Shaping a nanobody against a Paenibacillus DUF3024 protein

The starting design is a nanobody that sits against its target, a DUF3024 domain-containing protein from Paenibacillus, using all three CDR loops. Binding was never measured, so every structure and outcome here is a computed prediction.

Target sequence: MDDFTKKRIQKIMDHYTENAVPEHVKSQIKISYKFRGNHVTLIEERQAFQSDQWVQMPVAQFRLDEKAWKVYWQDSKGKWHFIDDIEPNEDFETQLKIVDEGHNGMFWG

Starting design: QVQLQESGGGLVQPGGSLRLSCAASGDFDIVKNVGWYRQAPGHQRELVAVKIFRSFIYYTESVKGRFTISRDNARKMVYLQMNSLKPEDTAVYYCNAQRKRYLIGSWDDTDYWGQGTQVTVSS

Here is the predicted structure of the unmutated complex.
């Protein structure tokens, strides 16, 4: 992923993750993201019981493939699966909106 | 739009149990956060329990270990199991759904509330 695209996605994801969690619980739960090559992983984090350690649980992964973003979901065994009924799209924010809306309860619970 | 309707309230003796149900209709799949609040006469509405995203659950201290919140997305239901009830638990209980929805360039933060169900624990 080129630096211009990465910086644009970082701006979008910084805004998203800062605003996704209700203010009164931000000390105990947060939404974060990570880059790995052409992948952007959306992550739910919460503090472990009686610890300063944070437990990370992937929510979704966006993969850039031939100028389009594909959306992936992680199963209970840690394997990522392409979501066939989410059309690949050049617009990252369109894909982020689909994940935010839950896609039939797939991402948020 | 999301509509919420509570049920399962009633009169119980101290030490008894009740299970509150909240039936949701409309776009419940876009609701990430659900909760139960209560209001006694002469008091402000207070938080009882919330379930946020996939795994985070918080209970107010006075109900910890006695109450359990749960959510069934397939049936569009939110529950509050209330055990070891005390007279101070007497209140109208309200189901809440919080929609934090990303709109490109902005956010839609809307709370939805039920009409409430009365829980009375006799002294």
């Amino acid at each position: 992923m080129d630096d211009f695209t990465k910086k644009r996605i970082q701006k979008i994801m910084d805004h998203y993750t800062e605003n996704a969690v209700p203010e009164h619980v931000k000390s105990q739960i947060k939404i974060s993201y990570k880059f790995r090559g052409n992948h952007v992983t959306l992550i739910e984090e919460r503090q472990a019981f009686q610890s300063d350690q944070w437990v990370q649980m992937p929510v979704a992964q966006f993969r850039l493939d031939e100028k389009a973003w594909k959306v992936y979901w992680q199963d209970s065994k840690g394997k990522w699966h392409f979501i066939d009924d989410i059309e690949p799209n050049e617009d990252f924010e369109t894909q982020l909106k689909i994940v935010d809306e839950g896609h039939n309860g797939m991402f948020w619970g | 739009q999301v509509q919420l309707q509570e049920s399962g309230g009633g009169l119980v003796q101290p030490g008894g149990s009740l299970r509150l149900s909240c039936a949701a209709s409309g776009d419940f799949d876009i609701v990430k956060n659900v909760g139960w609040y209560r209001q006694a006469p002469g008091h402000q509405r207070e938080l009882v329990a919330v379930k946020i995203f996939r795994s985070f659950i918080y209970y107010t201290e006075s109900v910890k270990g006695r109450f359990t919140i749960s959510r069934d997305n397939a049936r569009k239901m939110v529950y509050l199991q209330m055990n070891s009830l005390k007279p101070e638990d007497t209140a109208v209980y309200y189901c809440n759904a919080q929609r934090k929805r990303y709109l490109i360039g902005s956010w839609d933060d809307t709370d939805y509330w039920g009409q409430g169900t009365q829980v009375t624990v006799s002294s």

Numbering runs sequentially along each chain and follows no antibody scheme. In the binder's CDR1, K32 forms a salt bridge with target D100. In CDR2, F53 lies among target V21, I29, I31, E44 and W108. CDR3 lays K100 along target N19 to P22, with its Y102 and W107 against the target's helices. Each round makes one or two swaps in the parent, the best binder design so far.

What happens with N33->F and Q98->F together? The pair is predicted to boost binding greatly, and this variant becomes the parent. N33 in CDR1 and Q98 in CDR3 only graze target P22, whereas both phenylalanines rest against it and F33 also reaches target V21. Aromatic rings probably suit this nonpolar patch better than amides do, though neither swap can be credited alone.

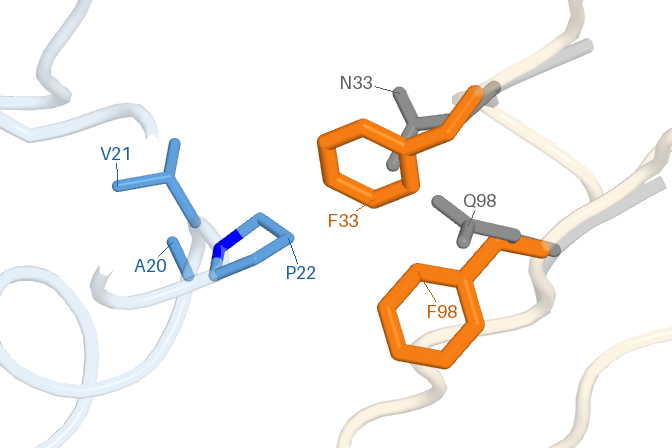
N33->F and Q98->F near target A20, V21 and P22, with old side chains gray, new ones orange and target residues blue. Throughout, dashed lines are the polar contacts of just the one model drawn; the description keeps to bonds found in a majority of the models.

What about F53->G with K100->L? These swaps are predicted to diminish binding sharply, and both are dropped. They remove the ring nestled among the target's nonpolar residues and the lysine that hydrogen-bonds to the backbone of target N19. The variant cannot be placed reliably, so its contacts are unknown.

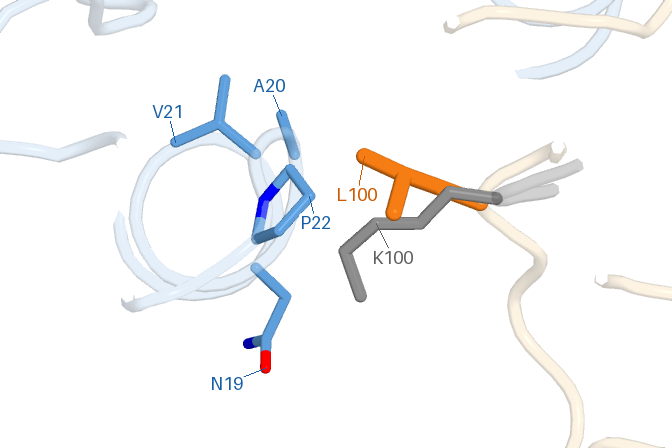
K100->L beside target N19 to P22, with the variant overlaid on the parent's pose.

How do Y102->R and W107->F fare in CDR3? They are predicted to diminish binding greatly, so the parent stays. Y102 lies against target Y16, L96, K97 and D100 and hydrogen-bonds to E93. Arginine forms a salt bridge with target D100 but settles along Y16, N19 and A20, the surface binder W107 covers in the parent. Binder F107 keeps no lasting contact and lacks tryptophan's hydrogen bond to target H15. The salt bridge from binder K32 also goes, so the new charge pair may merely replace an old one.

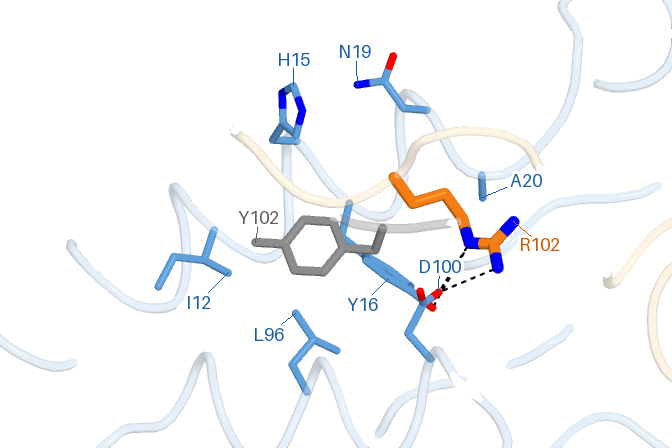
Y102->R among target Y16, N19, A20, L96 and D100.

What comes of pairing I52->F with D109->P? The combination is predicted to diminish binding severely and is set aside. In the parent, I52 in CDR2 touches target V25 and I29, while D109 in CDR3 has no regular partner on the target. The variant's position is too uncertain for contacts to explain the loss.

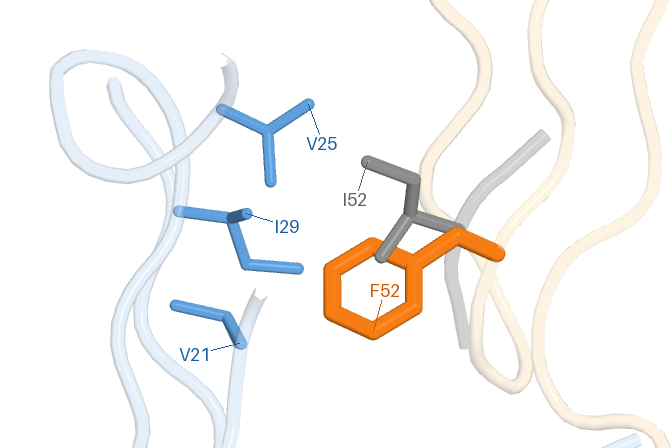
I52->F near target V21, V25 and I29.

What does F53->S do? It is predicted to diminish binding and is not kept. Serine hydrogen-bonds to target E44 but gives up the ring's contacts with V21, I29, I31 and W108. New hydrogen bonds appear elsewhere, to target H24 and G109, yet they apparently cannot make up for the lost nonpolar surface.

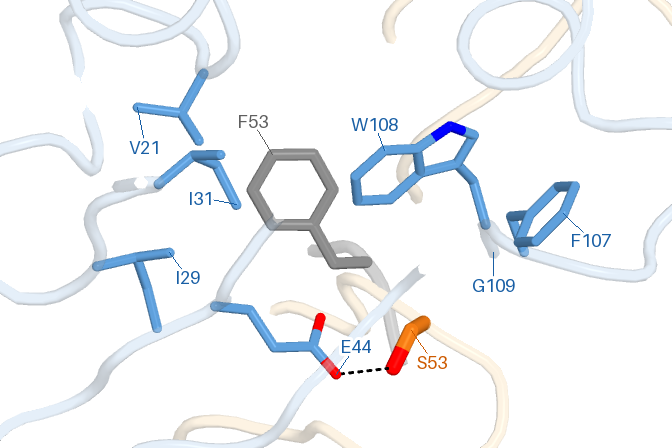
F53->S among target V21, I29, I31, E44 and W108.

And F53->G by itself? This swap is predicted to diminish binding greatly, leaving the parent in place. Glycine has no side chain to fill the space between target V21, I29, I31 and W108, and no dependable binding arrangement emerges. Removing the ring is thus enough for a large loss, even with binder K100 intact.

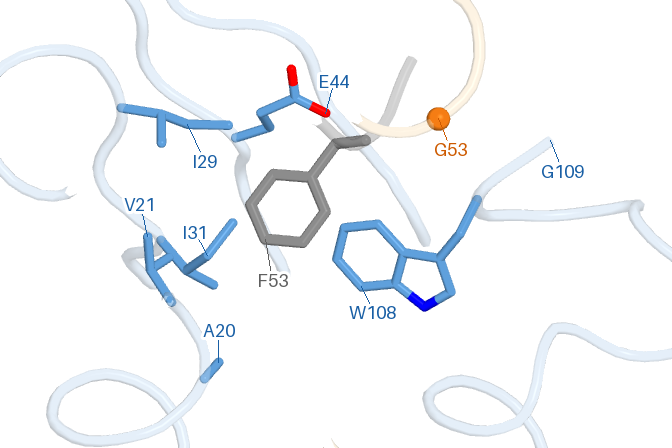
F53->G surrounded by target V21, I29, I31, E44 and W108.

How does D109->P behave alone? Proline here is predicted to diminish binding and is discarded. Neither residue holds a contact with the target, but binder F98 loses target P22, K100 loses target A20, and R54 loses a backbone hydrogen bond to target W108. Proline restricts the backbone, so it may act indirectly by reshaping CDR3.

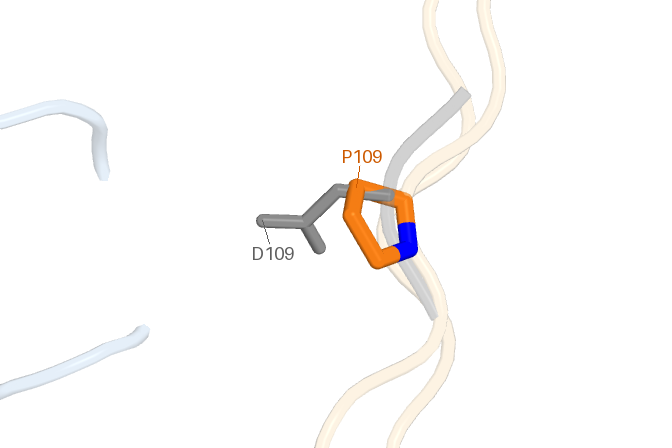
D109->P, with no target residue near enough to be drawn.

What follows from I30->T with D111->N? Together they are predicted to boost binding, and both pass into the new parent. Threonine in CDR1 touches target E101, as isoleucine does, while position 111 in CDR3 has no stable target contact in either form. Binder R54 gains a contact with target M57. A polar residue may be more comfortable beside glutamate, but the contacts reveal little about which swap matters.

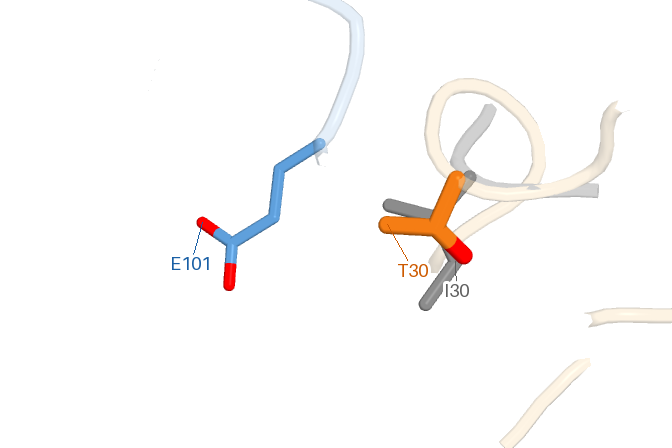
I30->T next to target E101.

How about F53->L with K100->F? This round's swaps are predicted to diminish binding strongly, and neither is retained. Leucine still meets target I29, I31 and W108 and adds a backbone hydrogen bond to G109, but misses V21 and E44. Binder F100 only brushes target N19, without lysine's hydrogen bond or its contacts along A20 to P22. Either change could contribute.

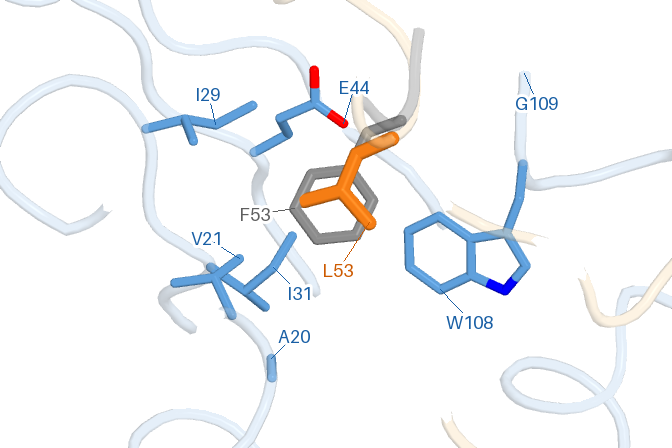
F53->L among target V21, I29, I31, E44 and W108.

What is the effect of K100->L alone? It is predicted to diminish binding greatly, so lysine stays. Leucine keeps only the contact with target A20 and cannot donate the hydrogen bond to N19. Binder F33 also loses target V21, and F98 loses target P22. Since phenylalanine shows similar losses, lysine's slender chain and polar tip seem to hold this whole patch together.

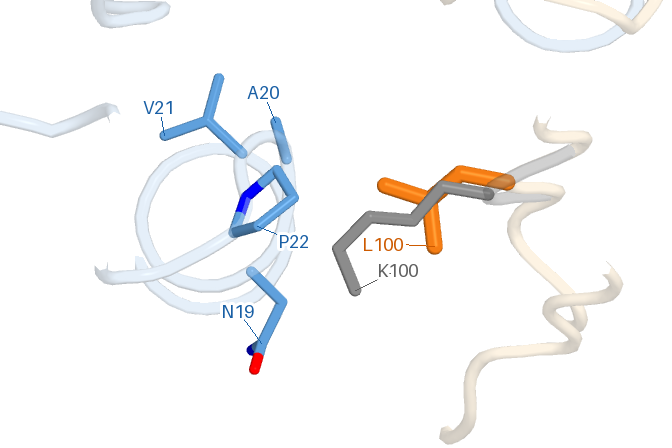
K100->L alongside target N19, A20, V21 and P22.

What if R54->E reverses a charge in CDR2? The reversal is predicted to diminish binding and is not carried forward. R54 touches target M57 and G109 and hydrogen-bonds to E44 and the backbone of F107. Of these, glutamate keeps only G109, adding a backbone hydrogen bond to target W108. Its shorter reach may be responsible, or its negative charge near target E44.

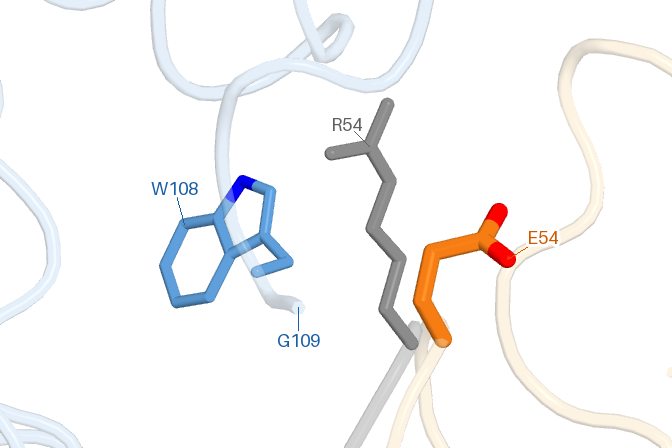
R54->E near target W108 and G109, with the parent overlaid on the variant's pose.

Where do R54->Y and Y102->S lead? They are predicted to diminish binding sharply, and the parent is unchanged. Tyrosine replaces the arginine that bonds to the backbone of target F107, and serine removes the ring lying against target Y16, L96 and D100. With no trustworthy placement for the variant, the loss cannot be traced to either site.

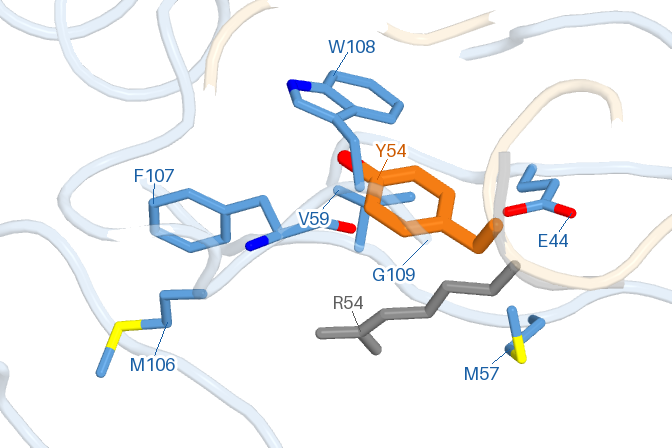
R54->Y near target E44, M57, F107 and W108, with the variant overlaid on the parent's pose.

What does I52->F do on its own? It is predicted to diminish binding greatly, so isoleucine remains. Isoleucine touches target V25 and I29, while the ring meets I29 and W108. Meanwhile CDR1 loses contacts with target D100, E101 and N104, suggesting that the extra bulk shifts how the nanobody sits.

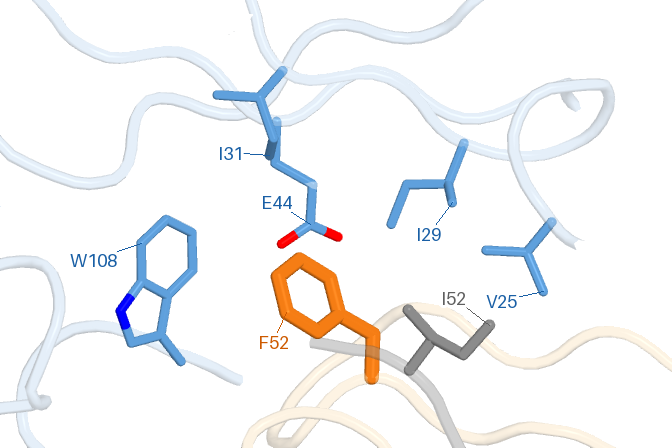
I52->F among target V25, I29, I31 and W108.

How does F53->G fare in the parent carrying T30 and N111? Again it is predicted to diminish binding severely and is dropped. Glycine only skims target E44 and F107 to G109, leaving V21, I29 and I31 beyond its reach. Its binder neighbor R54 loses target E44 and M57, so the ring may also help position the loop.

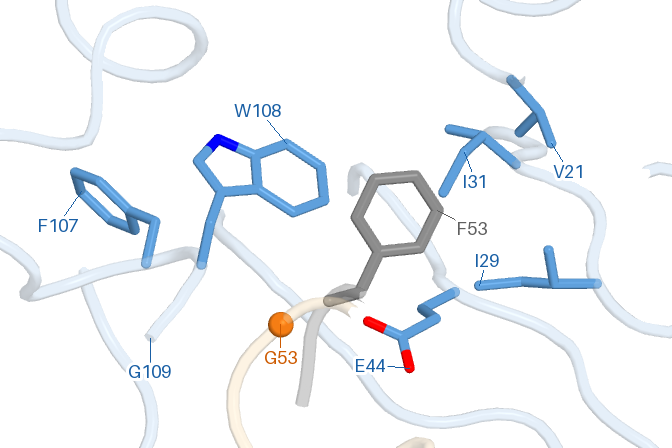
F53->G near target V21, I29, I31, E44 and F107 to G109.

What about S55->G, further along CDR2? The swap is predicted to diminish binding, and serine stays. S55 hydrogen-bonds to target E44 through both side chain and backbone and rests against R46 and M57. Glycine retains just a faint contact with target R46, and binder R54 loses its own bond to E44. The missing hydroxyl and a looser backbone could both play a part.

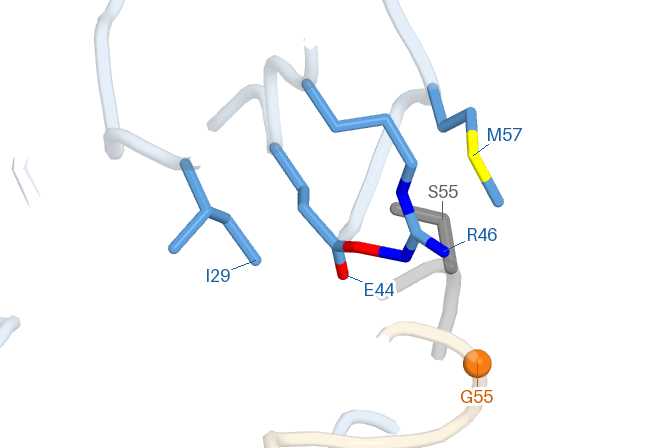
S55->G beside target I29, E44, R46 and M57.

What does D29->Y bring to CDR1? It is predicted to boost binding and is kept. Aspartate touches target N104 and hydrogen-bonds to the backbone of N104 and G105. Tyrosine gives up those bonds and lies against both residues. Elsewhere, binder R71 gains target G109 and R54 loses target M57. A broad ring may cover this loop more favorably than a charged group that must shed water.

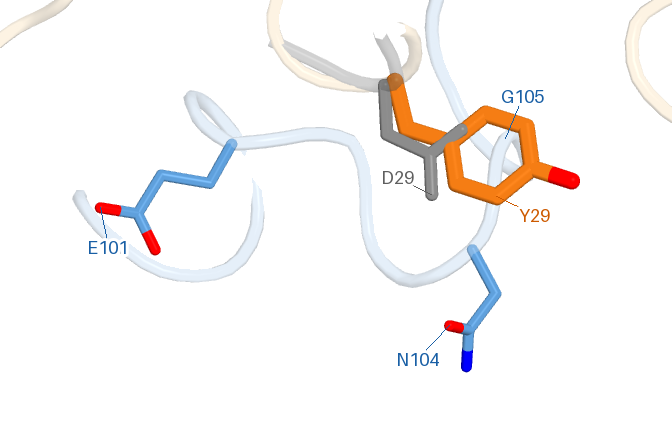
D29->Y near target E101, N104 and G105.

The best design overall carries D29->Y, I30->T, N33->F, Q98->F and D111->N, which together are predicted to boost binding greatly over the start, with a confidently modelled interface.

Final design: QVQLQESGGGLVQPGGSLRLSCAASGDFYTVKFVGWYRQAPGHQRELVAVKIFRSFIYYTESVKGRFTISRDNARKMVYLQMNSLKPEDTAVYYCNAFRKRYLIGSWDDTNYWGQGTQVTVSS

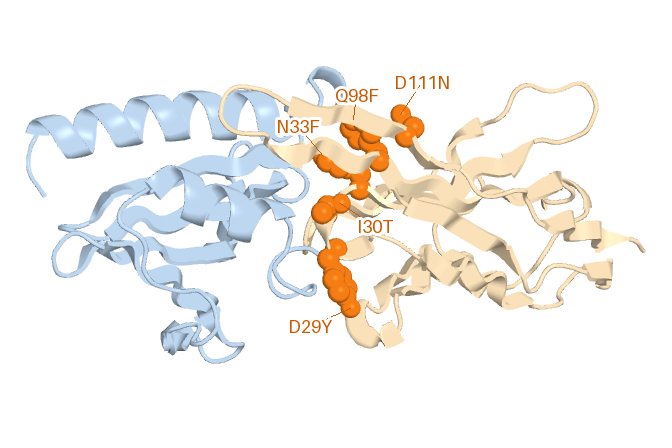
The final complex, with the target pale blue, the binder pale orange and side chains that differ from the start as orange spheres.

What, then, does this target want from a binder? The predictions favor phenylalanine at binder position 53, among target V21, I29, I31 and W108. Beside it they favor isoleucine at 52, arginine at 54 to reach the target backbone, and serine at 55 to bond with target E44. Along target N19 to P22, they prefer binder K100, joined by phenylalanines at 33 and 98. Binder Y102 and W107 supply rings that also hydrogen-bond to the target's helices, though they are tested only in paired swaps. In CDR1, tyrosine at 29 suits target N104 and G105, T30 is favored in combination with CDR3's N111, and the untested K32 supplies a salt bridge to target D100.

In the binder, the predictions argue against shrinking F53 or S55, a bulky ring at 52, an acid at 54, a purely nonpolar side chain at 100 and proline at 109.